# Antibody replacements against a heavy metal-associated domain protein

The target is a heavy metal-associated domain protein from Alphaproteobacteria.

Target sequence: MANGDTAAGTSVDLRYRVEGMDCSGCALKIEGAVEQIGGAEDIQVNYKTQTLEFRLNEATTPRSAVEEKIRGLGYGVAALA

Starting antibody Fv, numbered sequentially along each chain: VH: QVQLVQSGAEVKKPGASVKVSCKASGYSFTYRYMNWVRQAPRQGLEWMGMINTKDGDTRYAQKFKDRVTMTRDTSTSTVYMELSSLRSEDTAVYYCARGFKLSFDGHGIDYWGQGTLVTVSS VL: DIVMTQTPLSLSVTPGQPASISCRSSESLLDSDGESALYWYLHKPGQPPQLLIYLGSYQWAGVPDRFSGSGSGTDFTLKISRVEAEDVGVYYCMQSLGGLYTFGGGTKVEIK

Structure prediction before any mutation:
């Protein structure tokens, strides 16, 4: 099978640094916004380490939609390995 | 999408018990507290307690602590609230309500179930 | 227990006019993260309650911009800049400090 996406509808684990997320209210806003997009599960937000993690069904929601949402709220976002 | 679906209305006699269920979907069940809140006729909202769905630990409002038991079943993503020694004053709509993420101080409530009417009458 | 006092008990508001609801707590609601453990809910007829404002002043996702929260310590205010017919219902403040929650007594908002 092709490298990259292994199967349509298969969820992937994604991890981001979110710059500017430095308070619990900020973290809750980001968590709520990501949840409301749909397609993300197991959302973990930590404002002390500025990290966002979740499992994403990319058949439903491209990762760029999540990244754009976070930037639209005024935060920086960069993928982590 | 987040959904909290509660069991149907109940009619009970004084002295009986009632057990209301709340099935959660659309999120990671074990990462959030589940609260129970009730509203008696012509009264305000009254918090009863909450359960940590991950480990089952509970906190109850002092008014209810001798009569309420909250449990969960992680395999079905369901929370239960049992209220014993029912009185007519326990007639109310009972809501399950999802808490904010467990890792934060000062947890609140973000999503509510549809409510379950419990009527206590002889 | 932390007592939450809401005023007024009811409001009758002309459509398009502002409304303001006060919530006072018996103790400071400042939490260990420096946020206010204070929430505003709207209970519309025939619907479950819904979250409007969290942590004193943050607007919940999907809530119209006309709803705003302010205050700190023990005094909090919910403002509706222009009341609409869909805003009818009972508004509640709630505190969550220390994991034992209490609600205010509620404020009924009606359209005049």
């Amino acid at each position: 099978m092709a490298n990259g996406d292994t199967a349509a509808g298969t969820s992937v684990d994604l991890r981001y640094r979110v710059e500017g997320m430095d308070c619990s209210g900020c973290a809750l806003k980001i968590e709520g916004a990501v949840e409301q997009i749909g397609g993300a599960e197991d959302i973990q937000v930590n404002y002390k380490t500025q990290t966002l993690e979740f499992r994403l069904n990319e058949a439903t929601t491209p990762r760029s939609a999540v990244e754009e949402k976070i930037r639209g709220l005024g935060y920086g976002v960069a993928a982590l390995a | 999408q987040v959904q909290l679906v509660q069991s149907g209305a109940e009619v009970k006699k004084p002295g009986a018990s009632v057990k209301v269920s709340c099935k959660a979907s659309g999120y990671s069940f074990t990462y959030r507290y589940m609260n129970w809140v009730r509203q008696a006729p012509r009264q305000g909202l009254e918090w009863m307690g909450m359960i940590n769905t991950k480990d089952g630990d509970t906190r109850y409002a002092q008014k209810f602590k001798d009569r309420v038991t909250m449990t969960r079943d992680t395999s079905t993503s369901t929370v239960y609230m049992e209220l014993s020694s029912l009185r007519s004053e326990d007639t109310a709509v009972y809501y399950c309500a999802r808490g904010f993420k467990l890792s934060f101080d000062g947890h609140g409530i973000d999503y509510w179930g549809q409510g379950t009417l419990v009527t206590v009458s002889s | 227990d932390i007592v939450m006092t809401q005023t007024p008990l009811s409001l009758s508001v002309t459509p398009g006019q502002p409304a303001s609801i006060s919530c006072r707590s018996s103790e400071s609601l400042l939490d260990s993260d420096g946020e206010s453990a204070l929430y505003w809910y709207l209970h519309k007829p025939g619907q479950p309650p819904q979250l409007l404002i969290y942590l004193g002043s943050y607007q919940w996702a999907g809530v119209p911009d006309r709803f705003s929260g302010s205050g700190s310590g023990t005094d909090f205010t919910l403002k509706i800049s222009r009341v609409e017919a869909e805003d009818v219902g009972v508004y509640y403040c709630m505190q969550s400090l220390g994991g034992l929650y209490t609600f205010g007594g509620g404020t009924k908002v009606e359209i005049k």

All structures and binding outcomes here are computational predictions, and none comes from an assay.

## VH R32N

The starting Fv is the first working design. Its VH R32, in CDR-H1, forms a salt bridge with target E31. The predicted affinity conferred by asparagine trails that of the working design. No reliable pose emerges, but losing the charge pair is a likely cause.

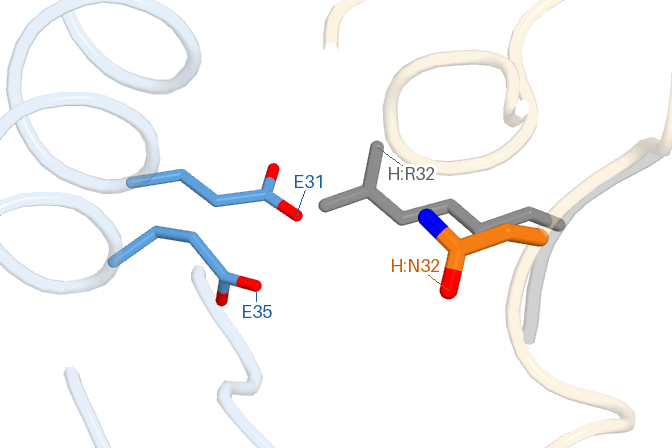
VH R32N near target E31 and E35, with the old side chain gray, the new one orange and target residues blue. Each close-up shows one of several predicted models, with close polar atoms joined by dashes; the text follows the consensus of the predictions, so the two can differ.

## VL D33F

VL D33, in CDR-L1, has no stable contact with the target. With phenylalanine here, the modelled binder may well bind just as before. The ring finds no lasting partner either, and the working design stays.

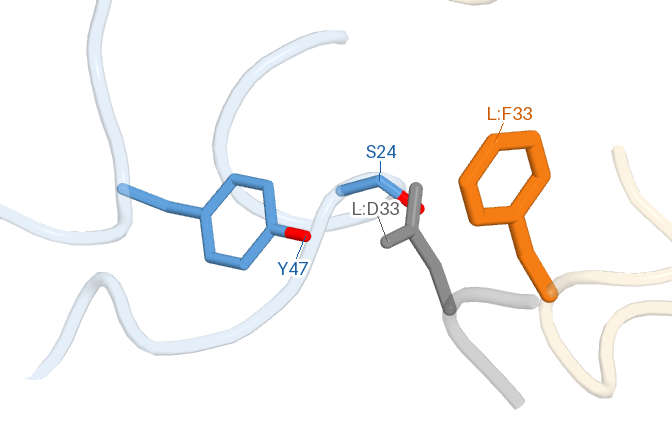
VL D33F with target S24 and Y47.

## VL Y58E

VL Y58, in CDR-L2, rests against target G25. Replacing it with glutamate is predicted to weaken binding. The pose is uncertain, but a charged group is probably a poor substitute for a ring covering glycine's exposed backbone.

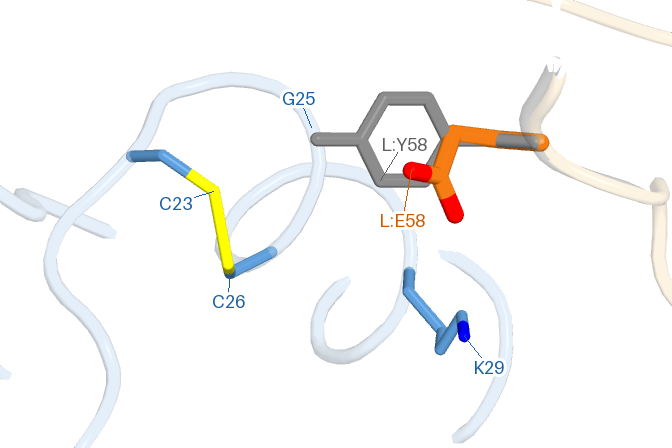
VL Y58E laid onto the earlier design's pose, with target C23, G25, C26 and K29.

## VH F100L

VH F100, in CDR-H3, lies against target L28. With leucine, the binder appears to bind just as tightly in the prediction. Leucine holds no steady contact, suggesting that this ring contributes little. The replacement is not kept.

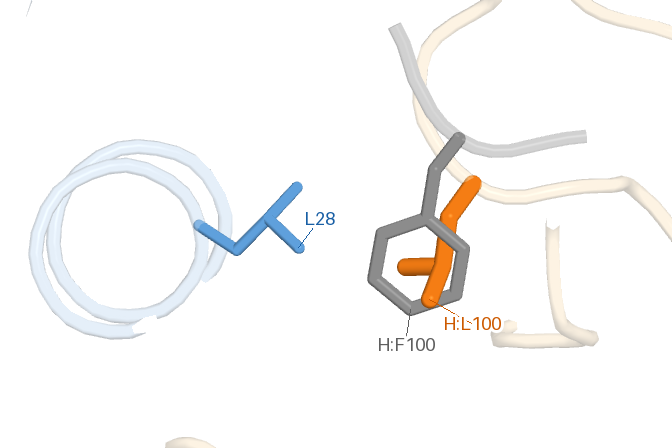
VH F100L with target L28.

## VH Y111D

VH Y111, in CDR-H3, grazes target E35 and Q36. For the binder carrying aspartate, the computed association is on par with the working design, which stays. The new acid sits near target E35, a like-charge pairing that seems tolerated.

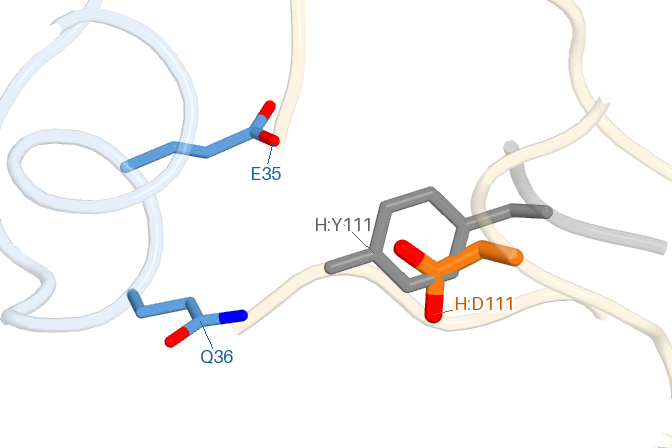
VH Y111D with target E35 and Q36.

## VH Y27H and VH K101V

VH Y27, in CDR-H1, brushes target E35, while VH K101, in CDR-H3, packs against target E31. The predicted affinity conferred by histidine and valine roughly equals that of the working design. Both contacts persist, which may explain the tie, although VH D110 now lies near the similarly charged target E31. Neither replacement is kept.

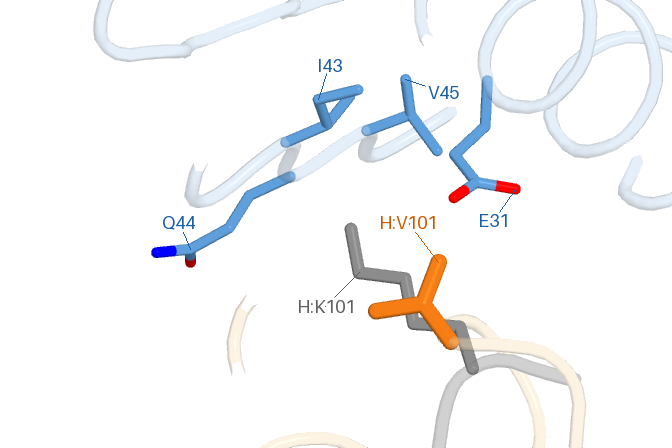
VH K101V with target E31, I43, Q44 and V45.

## VH Y31L and VL Y58F

VH Y31, in CDR-H1, lightly touches target D42 and Q44, and VL Y58 covers target G25. With leucine and phenylalanine, the modelled binder may well bind more avidly, and it becomes the working design.

VH L31 has no stable contact, while VL F58 spreads over target C23, G25 and C26. A nonpolar ring plausibly suits this patch, though neither replacement can be credited alone.

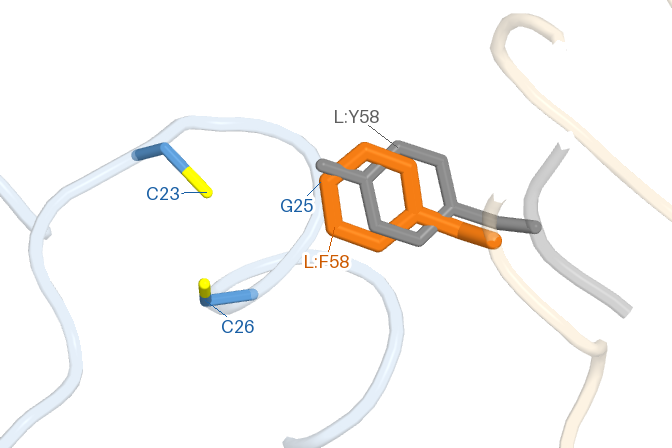
VL Y58F with target C23, G25 and C26.

## VL E35T

VL E35, in CDR-L1, skims target C23, S24 and G25. Threonine here strengthens predicted binding and is carried forward. It makes no steady contact itself, but VH F104 gains packing against target A27, and VL Q59 gains a backbone hydrogen bond to target K29. A shorter, neutral side chain may let neighboring loops settle closer.

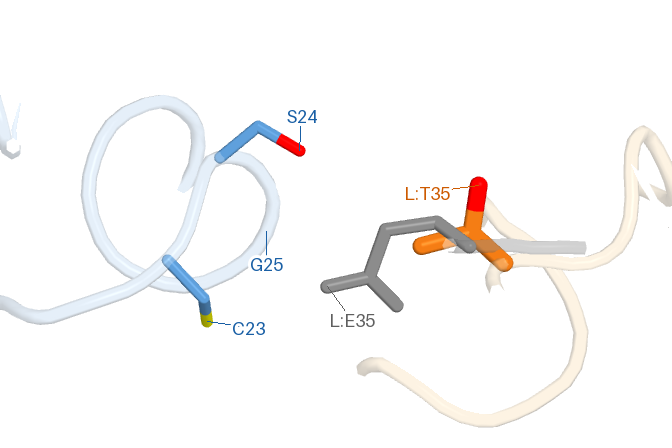
VL E35T with target C23, S24 and G25.

## VL Q59M

VL Q59, in CDR-L2, makes that backbone hydrogen bond to target K29. With methionine, the modelled binder appears to bind far less tightly. VL M59 only grazes the lysine, and VH F104 loses target A27. Since methionine offers the same backbone groups, a shift in the loop may be responsible.

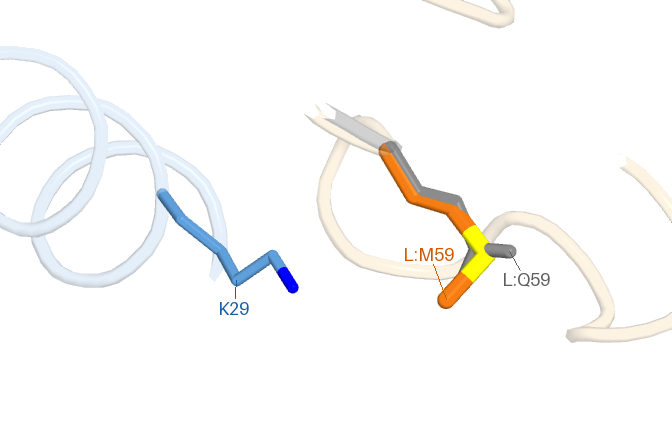
VL Q59M with target K29.

## VH R32K and VH F100Y

In the working design, VH R32 forms salt bridges with target E31 and E35, and VH F100 meets target L28. For the binder carrying lysine and tyrosine, the computed association is strongly disfavored.

VH Y100 retains its packing, but VH K32 pairs only with target E31, and VH K101 loses its contacts with target E31 and I43. Arginine's broad charged head may organize this region, although the added hydroxyl could also be responsible.

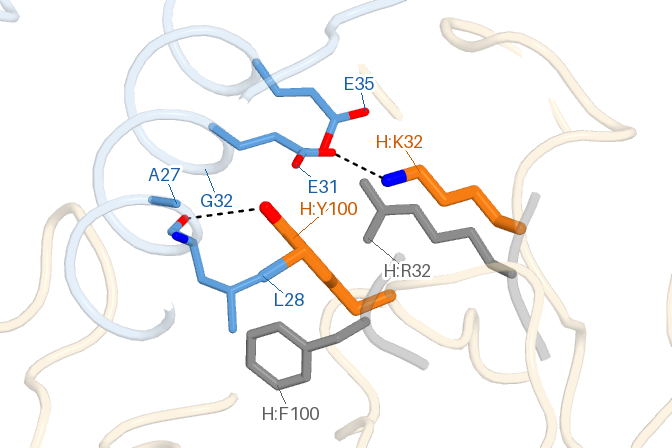
VH R32K and VH F100Y with target A27, L28, E31, G32 and E35.

## VH K101D and VL A61S

VH K101 packs and forms a salt bridge with target E31, and hydrogen-bonds to the backbone of target I43. VL A61, in CDR-L2, sits against target G32 and A33, with a backbone hydrogen bond to target Q36.

The predicted affinity conferred by aspartate and serine falls far below that of the working design. The complex cannot be placed with confidence, and this design cannot separate the charge reversal from the added hydroxyl.

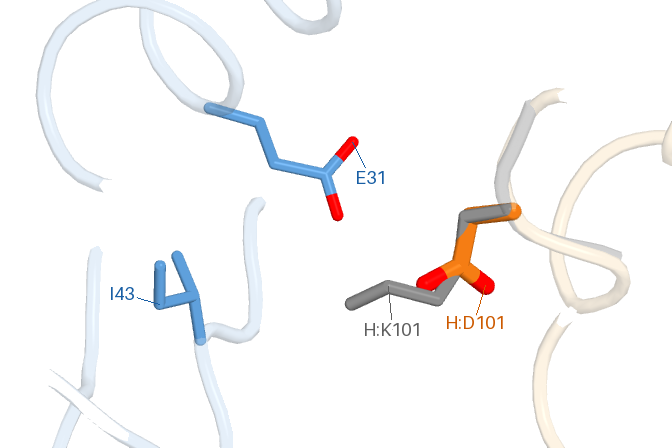
VH K101D laid onto the earlier design's pose, with target E31 and I43.

## VL Y54F

The framework residue VL Y54 lies across target G25, L28 and K29, hydrogen-bonding to the backbone of G25 and K29. With phenylalanine, the modelled binder may well bind more avidly, and the replacement is kept. The packing survives without the hydrogen bonds, so those bonds perhaps fail to repay the cost of stripping water from the hydroxyl.

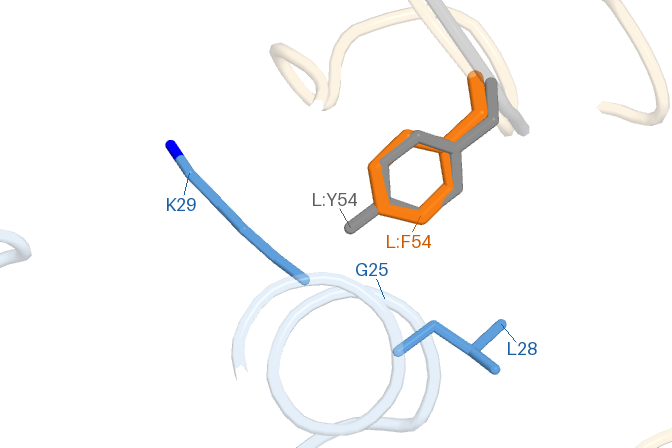
VL Y54F with target G25, L28 and K29.

## VH K101W

VH K101 still engages target E31 and the backbone of target I43. Tryptophan here greatly weakens predicted binding. Its ring lies along target I43, Q44 and V45 instead. VL D33 gains a hydrogen bond to target S24, but VL Q59 loses its bond to target K29, suggesting that the added bulk displaces the binder.

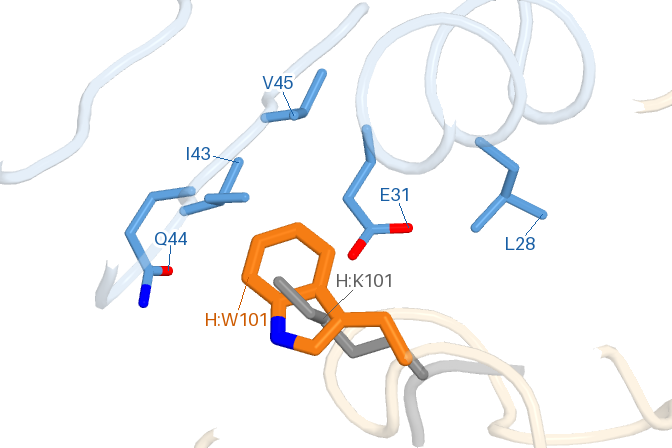
VH K101W with target L28, E31, I43, Q44 and V45.

## VL F54T and VL F58N

VL F54 covers target G25, L28 and K29, and VL F58 covers target C23 and G25. With threonine and asparagine, the modelled binder appears to bind less tightly.

VL T54 just brushes target G25 and L28, and VL N58 keeps only target G25. VL W60 gains target L28 and K29, but VH F104 loses target S24 and Y47, and VL Q59 loses its hydrogen bond. Small polar side chains probably fill this space poorly.

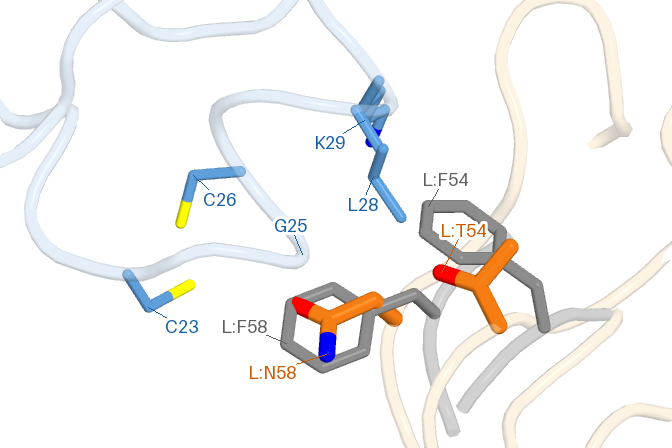
VL F54T and VL F58N with target C23, G25, C26, L28 and K29.

## VH S28H and VL F58L

VH S28, in CDR-H1, scarcely reaches target D42, while VL F58 meets target C23 and G25. For the binder carrying histidine and leucine, the computed association is on par with the working design, which stays.

VH H28 hydrogen-bonds to target D42, VL L58 keeps only target G25, and VL W60 gains target L28 and K29. Gains and losses may cancel.

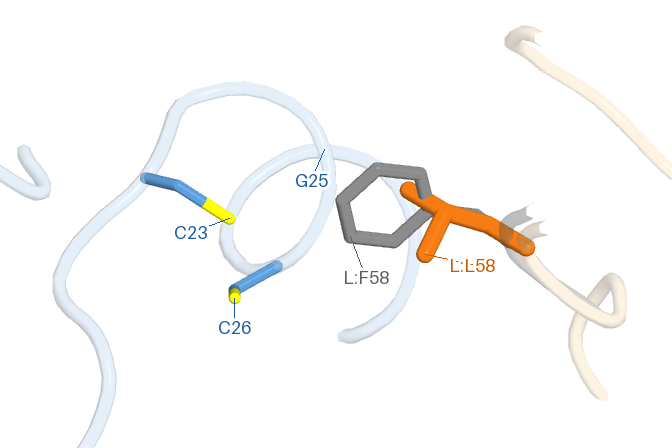
VL F58L with target C23, G25 and C26.

## VL F54N

Asparagine replaces the VL F54 ring that rests on target G25, L28 and K29. The predicted affinity trails far behind that of the working design. No dependable pose results, but lost nonpolar packing is a likely reason.

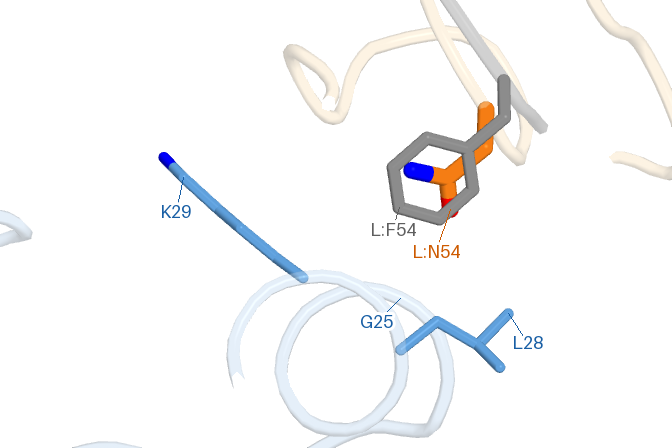
VL F54N with target G25, L28 and K29.

## VL F54W and VL W60I

VL F54 occupies that same patch, and VL W60, in CDR-L2, lies against target G32. With tryptophan and isoleucine, the modelled binder may well bind far less avidly. Its placement is unresolved. Crowding at VL 54, loss of the flat ring at VL 60, or both could contribute.

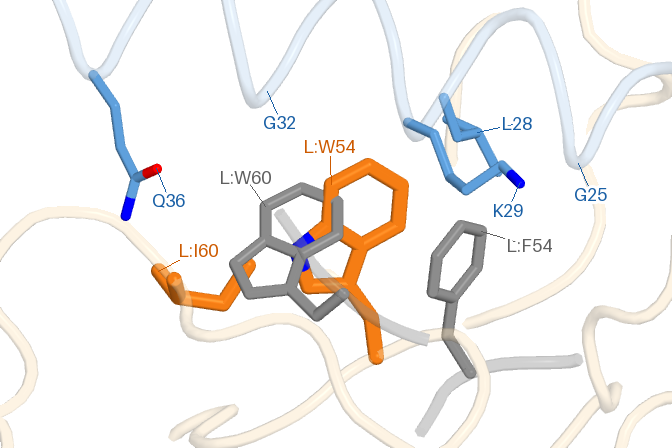
VL F54W and VL W60I with target G25, L28, K29, G32 and Q36.

## VH K101D

Aspartate replaces VH K101, which packs and pairs with target E31 and bonds to the backbone of target I43. This replacement strengthens predicted binding and is kept. VH D101 still packs against target E31 despite their like charges, so the contacts do not explain the gain.

The contrast with the earlier pairing casts suspicion on VL A61S, although that design also lacks VL Y54F.

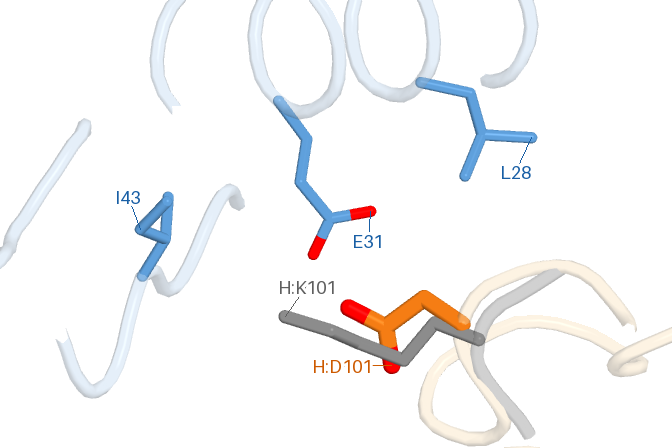
VH K101D with target L28, E31 and I43.

## The resulting design

The best design overall carries VH Y31L and K101D with VL E35T, Y54F and Y58F. It is predicted to bind far better than the starting Fv, and its interface is modelled with confidence.

Final sequence: VH: QVQLVQSGAEVKKPGASVKVSCKASGYSFTLRYMNWVRQAPRQGLEWMGMINTKDGDTRYAQKFKDRVTMTRDTSTSTVYMELSSLRSEDTAVYYCARGFDLSFDGHGIDYWGQGTLVTVSS VL: DIVMTQTPLSLSVTPGQPASISCRSSESLLDSDGTSALYWYLHKPGQPPQLLIFLGSFQWAGVPDRFSGSGSGTDFTLKISRVEAEDVGVYYCMQSLGGLYTFGGGTKVEIK

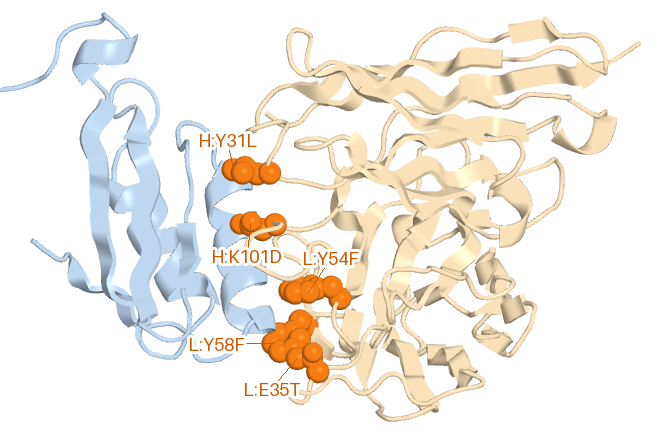
The final complex, with the target pale blue, the binder pale orange and side chains that differ from the start as orange spheres.

## What this target wants from a binder

The predictions favor nonpolar rings along the target's helix and the residue just before it: VL F54 over target G25, L28 and K29, VL F58 over target C23 and G25, and VL W60 over target G32. VH F104, never varied, spans target S24, A27, L28, V45 and Y47. At VL 54, phenylalanine fares best of the residues tried, whereas VH 100 tolerates leucine.

The favored designs also keep VH R32 and R98 opposite target E31 and E35, and VL Q59 and A61 making backbone hydrogen bonds to target K29 and Q36. Threonine is preferred to glutamate at VL 35. Charge matching alone is an unreliable guide, since aspartate outranks lysine at VH 101 beside target E31.

The predictions argue against small polar residues at VL 54, glutamate at VL 58, methionine at VL 59, asparagine at VH 32 and tryptophan at VH 101. VH R32K, VH F100Y, VL F54W, VL W60I and VL A61S warrant caution, though each is tested only alongside another replacement.